The target is late endosomal/lysosomal adaptor and MAPK and MTOR activator 5, from Diversisporales.

Target sequence: MFSGKNKRSVMGRQRRTLGFTQRMETAVISVLESLIKTDGVKGVLIADEHGLCLGALGKANPNCSGIIREIATHAKSLNDDSNSQQLLTIKIEANNSTILIRNDGNKTLAVFK

Starting binder sequence: MSKEEIIKIIIDKGVKKLPEGEKKLFEKYFEELLKKLFPDEDRFIIIIEFKNKIIKLDIPADKKNN

Co-folded model of the target and the binder:
């Protein structure tokens, strides 16, 4: 019955299945999806340098992207160095809300907690 | 360096150098923006971190001054 030479497909050789989804559009969404799954994060939003929403998940209203960008711009005016390359981090605490904003000169990320 | 020393440095370097009228306008605009995000909140503590300094603003509740 067994000839001892029966060949089976080798499942351990399919290394090319990695990286099927490497389109640039999915990179932004993937980052937001990772952030929204972080414990304590209720919403995430990212805006471009003009305040246009590039993406929003959870309890982050896309219509707030302009306000988020403006908060970052207003805070940046307190830096007397005026170099545009500096990373800026803003933590805003209120009684029932916390938002973390990071800006790298081009994009603004907001994390609602 | 203690937390109180850090807070004093922030006030002295970030806010203290502004003329009082410009400081009020600066903080008022922050409050306007934050009220658009959080219309039900009435007090905000803002910590702004640059590479070499940290600025803290405490925007008190909008209240009635008689």
């Amino acid at each position: 019955m067994f000839s001892g030479k029966n060949k089976r497909s080798v499942m351990g050789r399919q290394r090319r299945t990695l990286g099927f989804t490497q389109r640039m559009e999915t990179a932004v969404i993937s980052v937001l999806e990772s952030l929204i799954k972080t414990d304590g994060v209720k919403g995430v939003l990212i805006a471009d340098e003009h305040g246009l929403c590039l993406g929003a998940l959870g309890k982050a209203n896309p219509n707030c992207s302009g306000i988020i960008r403006e908060i970052a711009t207003h805070a940046k005016s307190l830096n007397d160095d005026s170099n545009s390359q500096q990373l800026l981090t803003i933590k805003i605490e209120a009684n029932n809300s916390t938002i973390l904003i990071r800006n790298d000169g081009n994009k603004t990320l907001a994390v609602f907690k | 360096m203690s937390k109180e020393e850090i807070i004093k440095i922030i006030i002295d370097k970030g806010v203290k150098k502004l003329p009082e009228g410009e400081k009020k306008l600066f903080e008022k605009y922050f409050e306007e923006l934050l009220k658009k995000l959080f219309p039900d909140e009435d007090r905000f503590i803002i910590i702004i971190e640059f590479k070499n300094k940290i600025i803290k603003l405490d925007i008190p509740a909008d209240k009635k001054n008689n």

Everything here is computed, not measured: a structure prediction model supplies the poses, and each effect comes from comparing its interface scores.

The first mutant carries F26A + E41L + I45V + F50Y. In the starting binder, F26 on helix 2 packs against the target's H74 and L78, and its backbone hydrogen-bonds to H74. E41, in the loop before strand 1, hydrogen-bonds to the target's S97 and to the backbone of N95, N96 and S97. I45 pairs backbone to backbone with the target's E93, and F50, in the loop after the strand, packs on K76, L78, N79 and L88. There is reason to expect that F26A + E41L + I45V + F50Y makes binding to the target much weaker. The model finds no placement it trusts, so there are no new contacts to read. Alanine is probably too small to fill the space of a phenylalanine, but with four mutations together the blame can't be assigned. The starting binder remains the current lead.

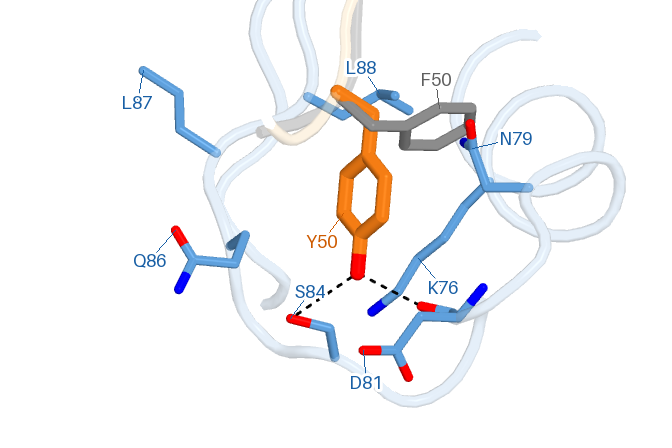
Close-up of F50Y near the target's K76, N79, L87 and L88, with the old side chain in gray, the new one in orange and the target's residues in blue. Each close-up shows one of several predicted models, with close polar atoms joined by dashes; a bond that most other predictions lack is treated as absent in the text.

Next comes K53Y, a single mutation in the loop between the binder's two strands. K53 forms a salt bridge with the target's D80, and its side chain hydrogen-bonds to the backbone of L78. Predicted outcome of K53Y: it stabilizes the complex with the target. The tyrosine hydrogen-bonds to the target's N79 and to the backbone of D80, while the binder's K16 picks up a salt bridge with D80. A likely reason is that an uncharged residue at 53 leaves the acid free to pair with K16. One contact, between the binder's L37 and the target's I71, is lost. K53Y is carried forward as the current lead.

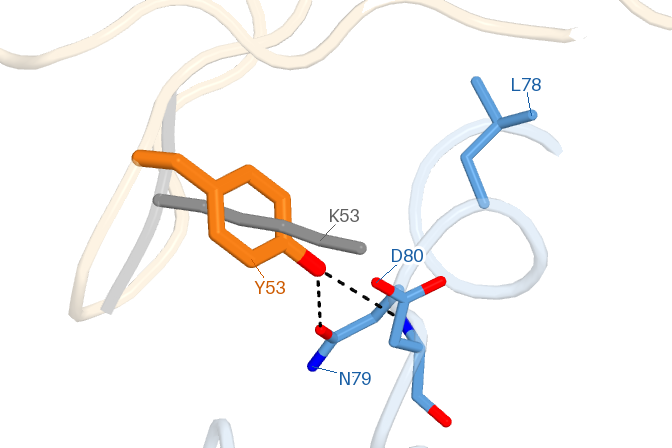
Close-up of K53Y beside the target's L78, N79 and D80.

The mutation I7L sits on the binder's helix 1, where I7 makes no steady contact with the target. Honestly, the I7L mutant looks like a wash in the prediction. L7 makes no steady contact either. Swapping one greasy side chain for another of the same size, away from the interface, plausibly gives the target nothing new to respond to. The current lead stays as it was.

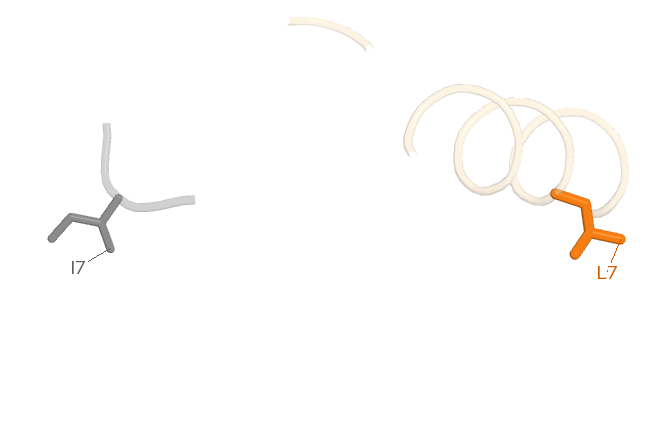
Close-up of I7L, with the old binder laid onto the new pose; no target residue is close enough to be drawn.

Now four mutations arrive together: F30V + I46L + I47Q + Y53R. On helix 2, F30 packs on the target's I71, H74 and A75. On strand 1, I46 packs on I92 and I47 pairs backbone to backbone with K91. Y53 holds the hydrogen bonds to N79 and D80 just described. Due to F30V + I46L + I47Q + Y53R, the interaction is predicted to be badly undermined. L46 and Q47 keep the contacts of the residues they replace, but V30 only grazes I71 and H74, and R53 only grazes L78 and D80. K16 also loses its salt bridge with D80, perhaps because a second positive charge now sits nearby. These losses accompany the drop, though the set doesn't show which mutation matters most. None is kept.

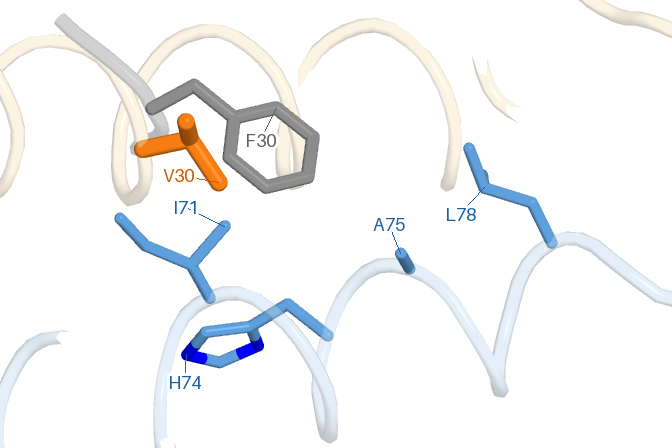
Close-up of F30V near the target's I71, H74, A75 and L78.

The next mutant combines K3Y + F26I + E41T + K51L. K3, on helix 1, and K51, in the loop after strand 1, have no steady contact with the target in the current lead. F26 packs on the target's H74 and L78, and E41 keeps its hydrogen bonds to N95, N96 and S97. The binder bearing K3Y + F26I + E41T + K51L is predicted to stick to the target as well as the current lead. I26 still packs on L78 but loses H74, and T41 packs on A94 and N95 without the hydrogen bonds. Y3 and L51 add only fleeting touches. Isoleucine is still bulky and greasy, which may be enough at 26, but the set could also hide effects that cancel. The current lead is unchanged.

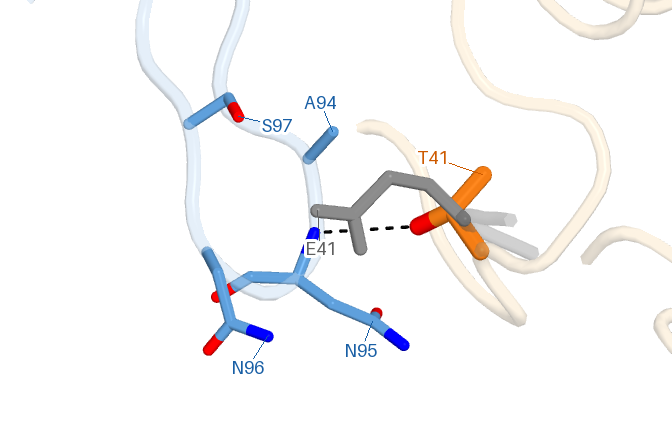
Close-up of E41T beside the target's A94, N95, N96 and S97.

I7V + Y29F + L33M + Y53F follows. I7 is still without a steady contact. On helix 2, Y29 packs on the target's H74 and L33 on I67, E70 and I71, while Y53 hydrogen-bonds to N79 and the backbone of D80. The likely effect of I7V + Y29F + L33M + Y53F is that binding gets neither stronger nor weaker. F29 reaches E70 and I71 as well as H74, M33 keeps I67 and I71, and F53 loses its hydrogen bonds, leaving light touches. The wider greasy contact at 29 may offset the polar loss at 53, though the set can't prove it. The mutations are not kept.

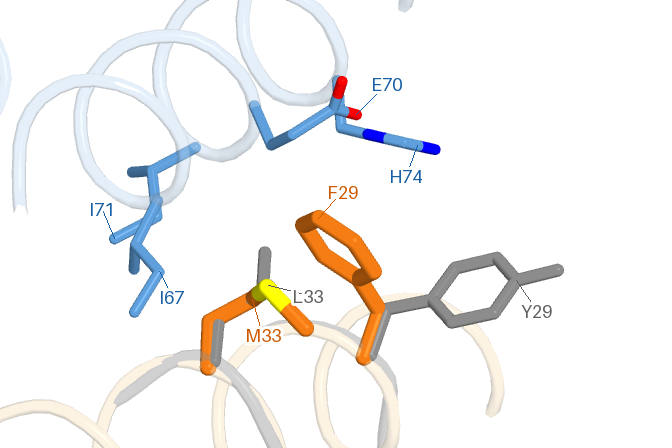
Close-up of L33M and Y29F near the target's I67, E70, I71 and H74.

I10V trims a residue near the end of the binder's helix 1, one with no steady contact with the target. There is reason to expect that I10V makes binding to the target neither stronger nor weaker. V10 stays out of contact, while the neighboring I9 now packs on the target's K91 and the binder's E22 on L78. Valine is only slightly smaller than isoleucine and just as greasy, so a small effect is plausible. The current lead holds.

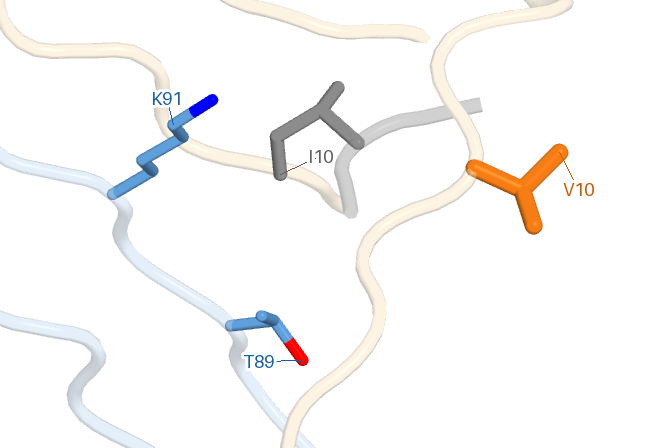
Close-up of I10V, with the target's T89 and K91 drawn.

Y53F now appears alone. It removes only the tyrosine's hydroxyl, and with it the side chain's means of hydrogen-bonding to the target's N79 and the backbone of D80. Predicted outcome of Y53F: it leaves the complex with the target unchanged. F53 brushes N79 and makes no hydrogen bond, while the binder's F26 gains packing on A75. Because the ring survives and the site stays uncharged, the advantage over the original lysine probably doesn't hang on those hydrogen bonds. Y53 stays in the current lead.

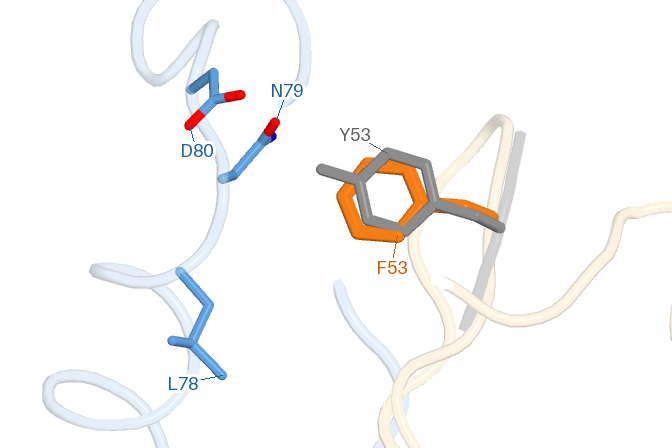
Close-up of Y53F beside the target's L78, N79 and D80.

The next set is I7V + E41T + I48E + E49M. I7 makes no steady contact, and E41 holds its hydrogen bonds to the target's N95, N96 and S97. On strand 1, I48 packs on A75 and I90, and E49 pairs backbone to backbone with T89. Honestly, the I7V + E41T + I48E + E49M mutant looks like a big step backward in the prediction. No placement is trustworthy, so the contacts can't say why. I7V and E41T have each sat in a mutant that held level, which turns suspicion toward strand 1. There, I48E would put a negative charge against greasy neighbors, a likely but unisolated cause. Nothing is carried forward.

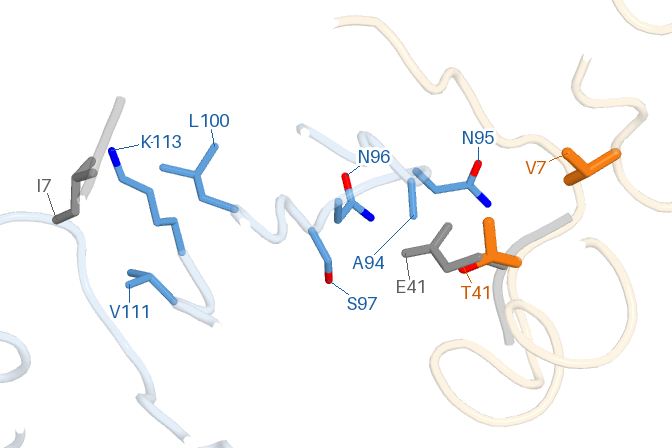
Close-up of E41T and I7V, with target residues including A94, N95, N96, S97 and V111 drawn.

E5D + L18Y + L37R + I46V spreads across the binder. E5, on helix 1, has no steady contact. L18, in the loop before helix 2, packs on the target's L78. L37, near the end of helix 2, packs on C64, I67 and I68, and I46 packs on I92. Due to E5D + L18Y + L37R + I46V, the interaction is predicted to be badly undermined. Y18 trades packing for a hydrogen bond to the backbone of L78, and V46 keeps I92. R37 holds on to I67 alone. A charged arginine among greasy residues is the likeliest culprit, though the other three mutations came with it. The current lead remains.

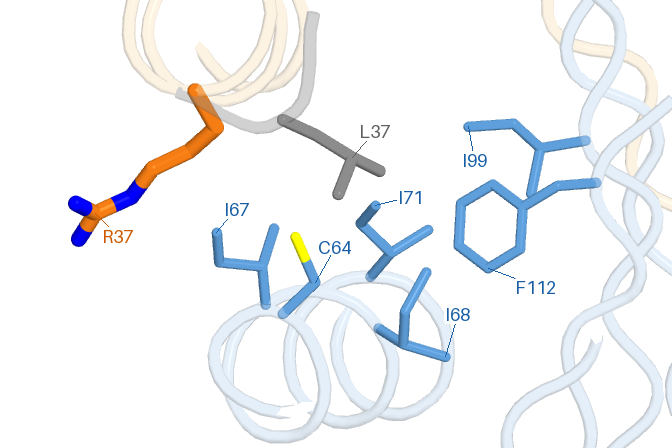
Close-up of L37R near the target's C64, I67, I68, I71 and F112.

I46V is then tried by itself, on the strand 1 residue that packs on the target's I92. The binder bearing I46V is predicted to stick to the target as well as the current lead. V46 still packs on I92. Around it, F26 regains its backbone hydrogen bond to H74, while L33 loses its contact with I67. Valine is a little smaller but equally greasy, which probably suffices here. The current lead keeps I46.

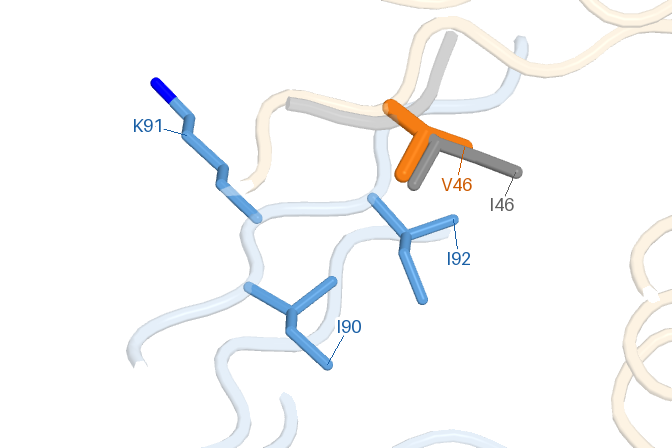
Close-up of I46V beside the target's I90, K91 and I92.

F30L replaces the helix 2 phenylalanine that packs on the target's I71, H74 and A75. The likely effect of F30L is that binding gets neither stronger nor weaker. L30 keeps only I71, but F26 gains A75 and the binder's M1 gains K91. A greasy leucine seems acceptable in place of the ring, perhaps because neighbors make up some of the contact. F30 stays in the current lead.

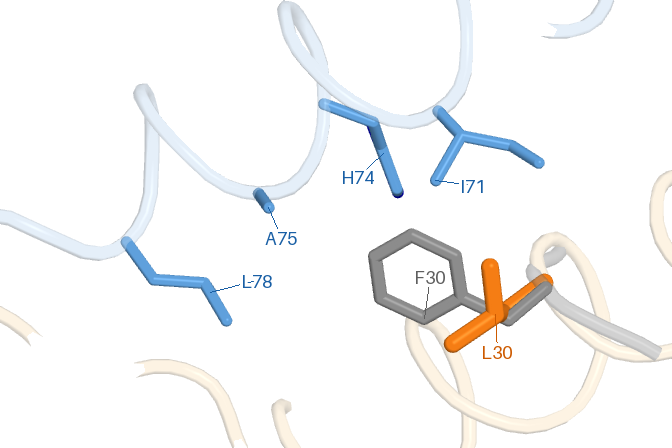
Close-up of F30L near the target's I71, H74, A75 and L78.

K51I changes a loop lysine that has no steady contact with the target. There is reason to expect that K51I makes binding to the target much weaker. I51 does gain packing on the target's Q86, and F26 regains its backbone hydrogen bond to H74. Elsewhere, K16 loses its salt bridge with D80, Y53 its hydrogen bond to the backbone of D80, and F38 its packing on F112. Losing the charge pair may contribute, but the contacts don't fully explain so large a drop, especially as K51L sat in a mutant that held level. K51 is retained.

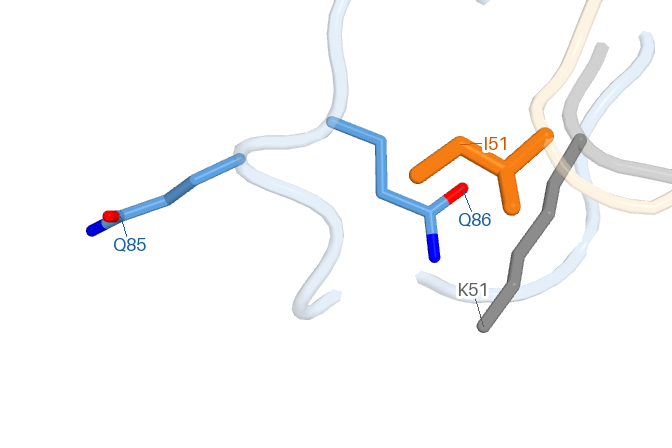
Close-up of K51I beside the target's Q85 and Q86.

D42H alters another loop residue, just before strand 1, where D42 only grazes the target's N95. Predicted outcome of D42H: it leaves the complex with the target unchanged. H42 makes no steady contact, while M1 at the start of the chain packs on K91. With so little contact to lose, a level result is unsurprising. D42 stays.

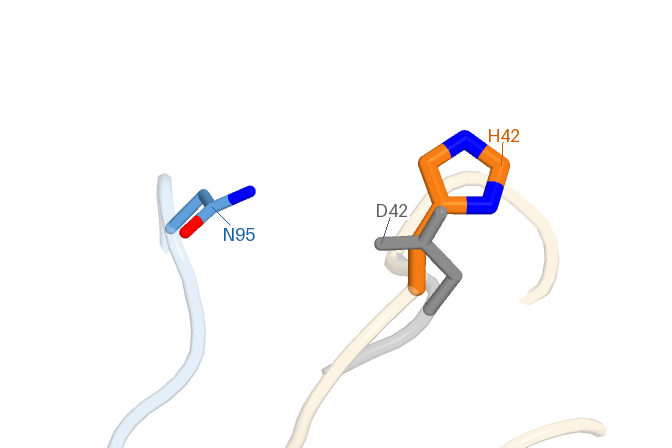
Close-up of D42H near the target's N95.

K3E reverses a charge on helix 1, at a position without a steady contact. Honestly, the K3E mutant looks like a wash in the prediction. E3 touches nothing on the target either, and M1 again gains K91. The site is probably too far from the target for its charge to count for much. The current lead is kept.

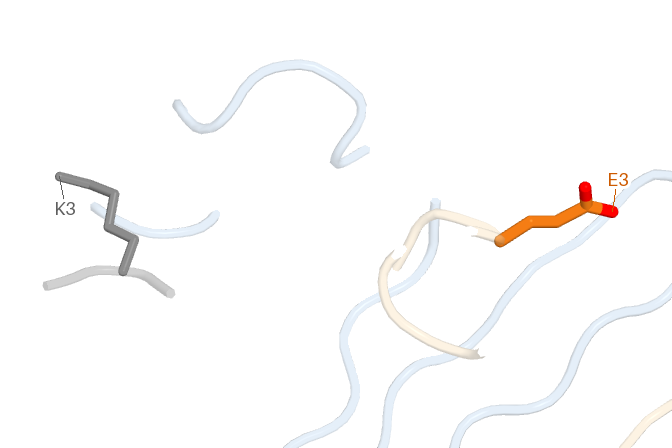
Close-up of K3E, with the old binder laid onto the new pose; no target residue is close enough to be drawn.

F26Y keeps the ring at 26 and adds a hydroxyl. In the current lead, F26 packs on the target's H74 and L78. Due to F26Y, the interaction is predicted to be reinforced. Y26 keeps both contacts and adds S77, and the binder's E22 now packs on L78. The likely reason is that tyrosine keeps the greasy ring while its polar end tolerates a serine nearby, although no new hydrogen bond is seen. F26Y joins K53Y in the current lead.

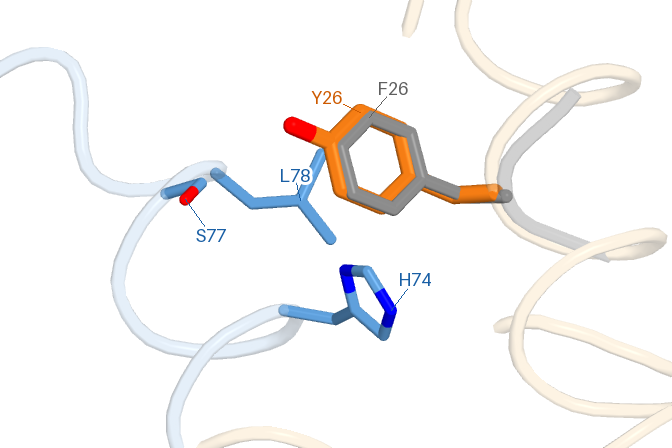
Close-up of F26Y beside the target's H74, S77 and L78.

I7M + Y29I + E41D + I45K is built on that lead, in which I7 now packs on the target's K91. Y29 packs on H74, E41 hydrogen-bonds to S97 and to the backbone of N95, N96 and S97, and I45 pairs backbone to backbone with E93. The binder bearing I7M + Y29I + E41D + I45K is predicted to stick to the target better than the current lead. M7 loses K91, I29 keeps H74, and K45 keeps its pairing with E93. D41 still hydrogen-bonds to S97 and the backbone of N96. Beside it, the backbones of D42 and R43 gain hydrogen bonds to N95, and L37 gains packing on F112. Those added bonds may help, but no single mutation can claim the credit. All four are carried forward.

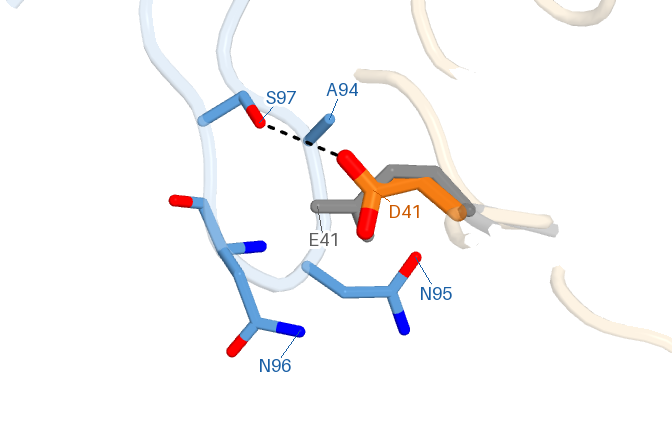
Close-up of E41D near the target's A94, N95, N96 and S97.

I48R targets the strand 1 isoleucine that packs on the target's A75 and I90. The likely effect of I48R is that binding gets much weaker, by the model's reckoning. No reliable placement emerges, so the new contacts are unknown. Here the mutation stands alone, and the likely reason is that a charged arginine doesn't suit a greasy site. I48 stays.

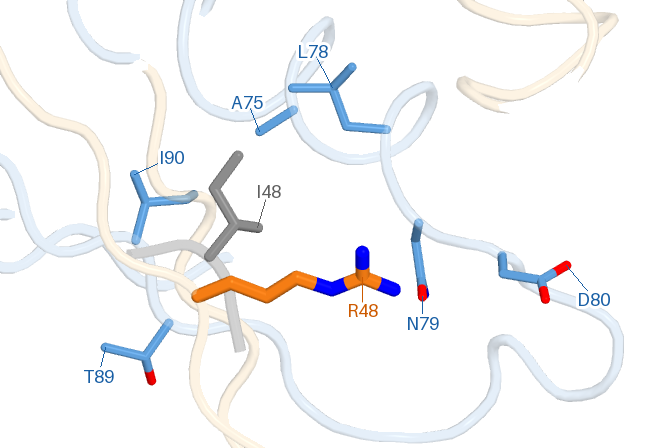
Close-up of I48R, with target residues including A75, L78, T89 and I90 drawn.

The overall best is therefore the binder with I7M + F26Y + Y29I + E41D + I45K + K53Y, predicted to bind far better than the starting one.

Final binder sequence: MSKEEIMKIIIDKGVKKLPEGEKKLYEKIFEELLKKLFPDDDRFKIIIEFKNYIIKLDIPADKKNN

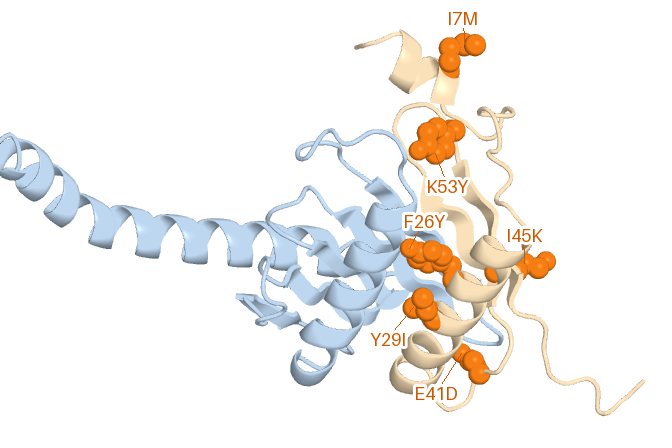
The whole final complex, with the target in pale blue, the binder in pale orange and the side chains that differ from the start as orange spheres.

What the predictions favor is a greasy helix 2 laid against the target's helices. The binder's F30, L33, L34 and L37 cover I67, I68, I71 and neighbors. Position 30 accepts leucine, while an arginine at 37 appears only in a mutant that falls far behind. Position 26 favors an aromatic residue, with tyrosine ahead of phenylalanine; alanine is suspect, though never tested alone. Position 29 looks flexible, since tyrosine, phenylalanine and isoleucine all appear in mutants that hold level or gain.

On strand 1, I48 is the clearest requirement: keep it greasy, and keep charge away from the target's A75 and I90. Position 46 accepts valine as readily as isoleucine. Positions 45, 47 and 49 pair through their backbones, and lysine at 45 sits in the best binder, but Q47 and M49 appear only in failing sets, so their side chains aren't proven free.

In the loops, an acid at 41 suits the polar stretch around the target's N95, N96 and S97. Aspartate comes with a gain and threonine's record is mixed, always in company. At 53, an uncharged aromatic is favored over lysine, with K16 left to pair with the target's D80. K51 is best left alone, even though the reason is unclear. Changes at 3, 10 and 42 offer little by themselves, so effort is better spent where the binder already meets the target.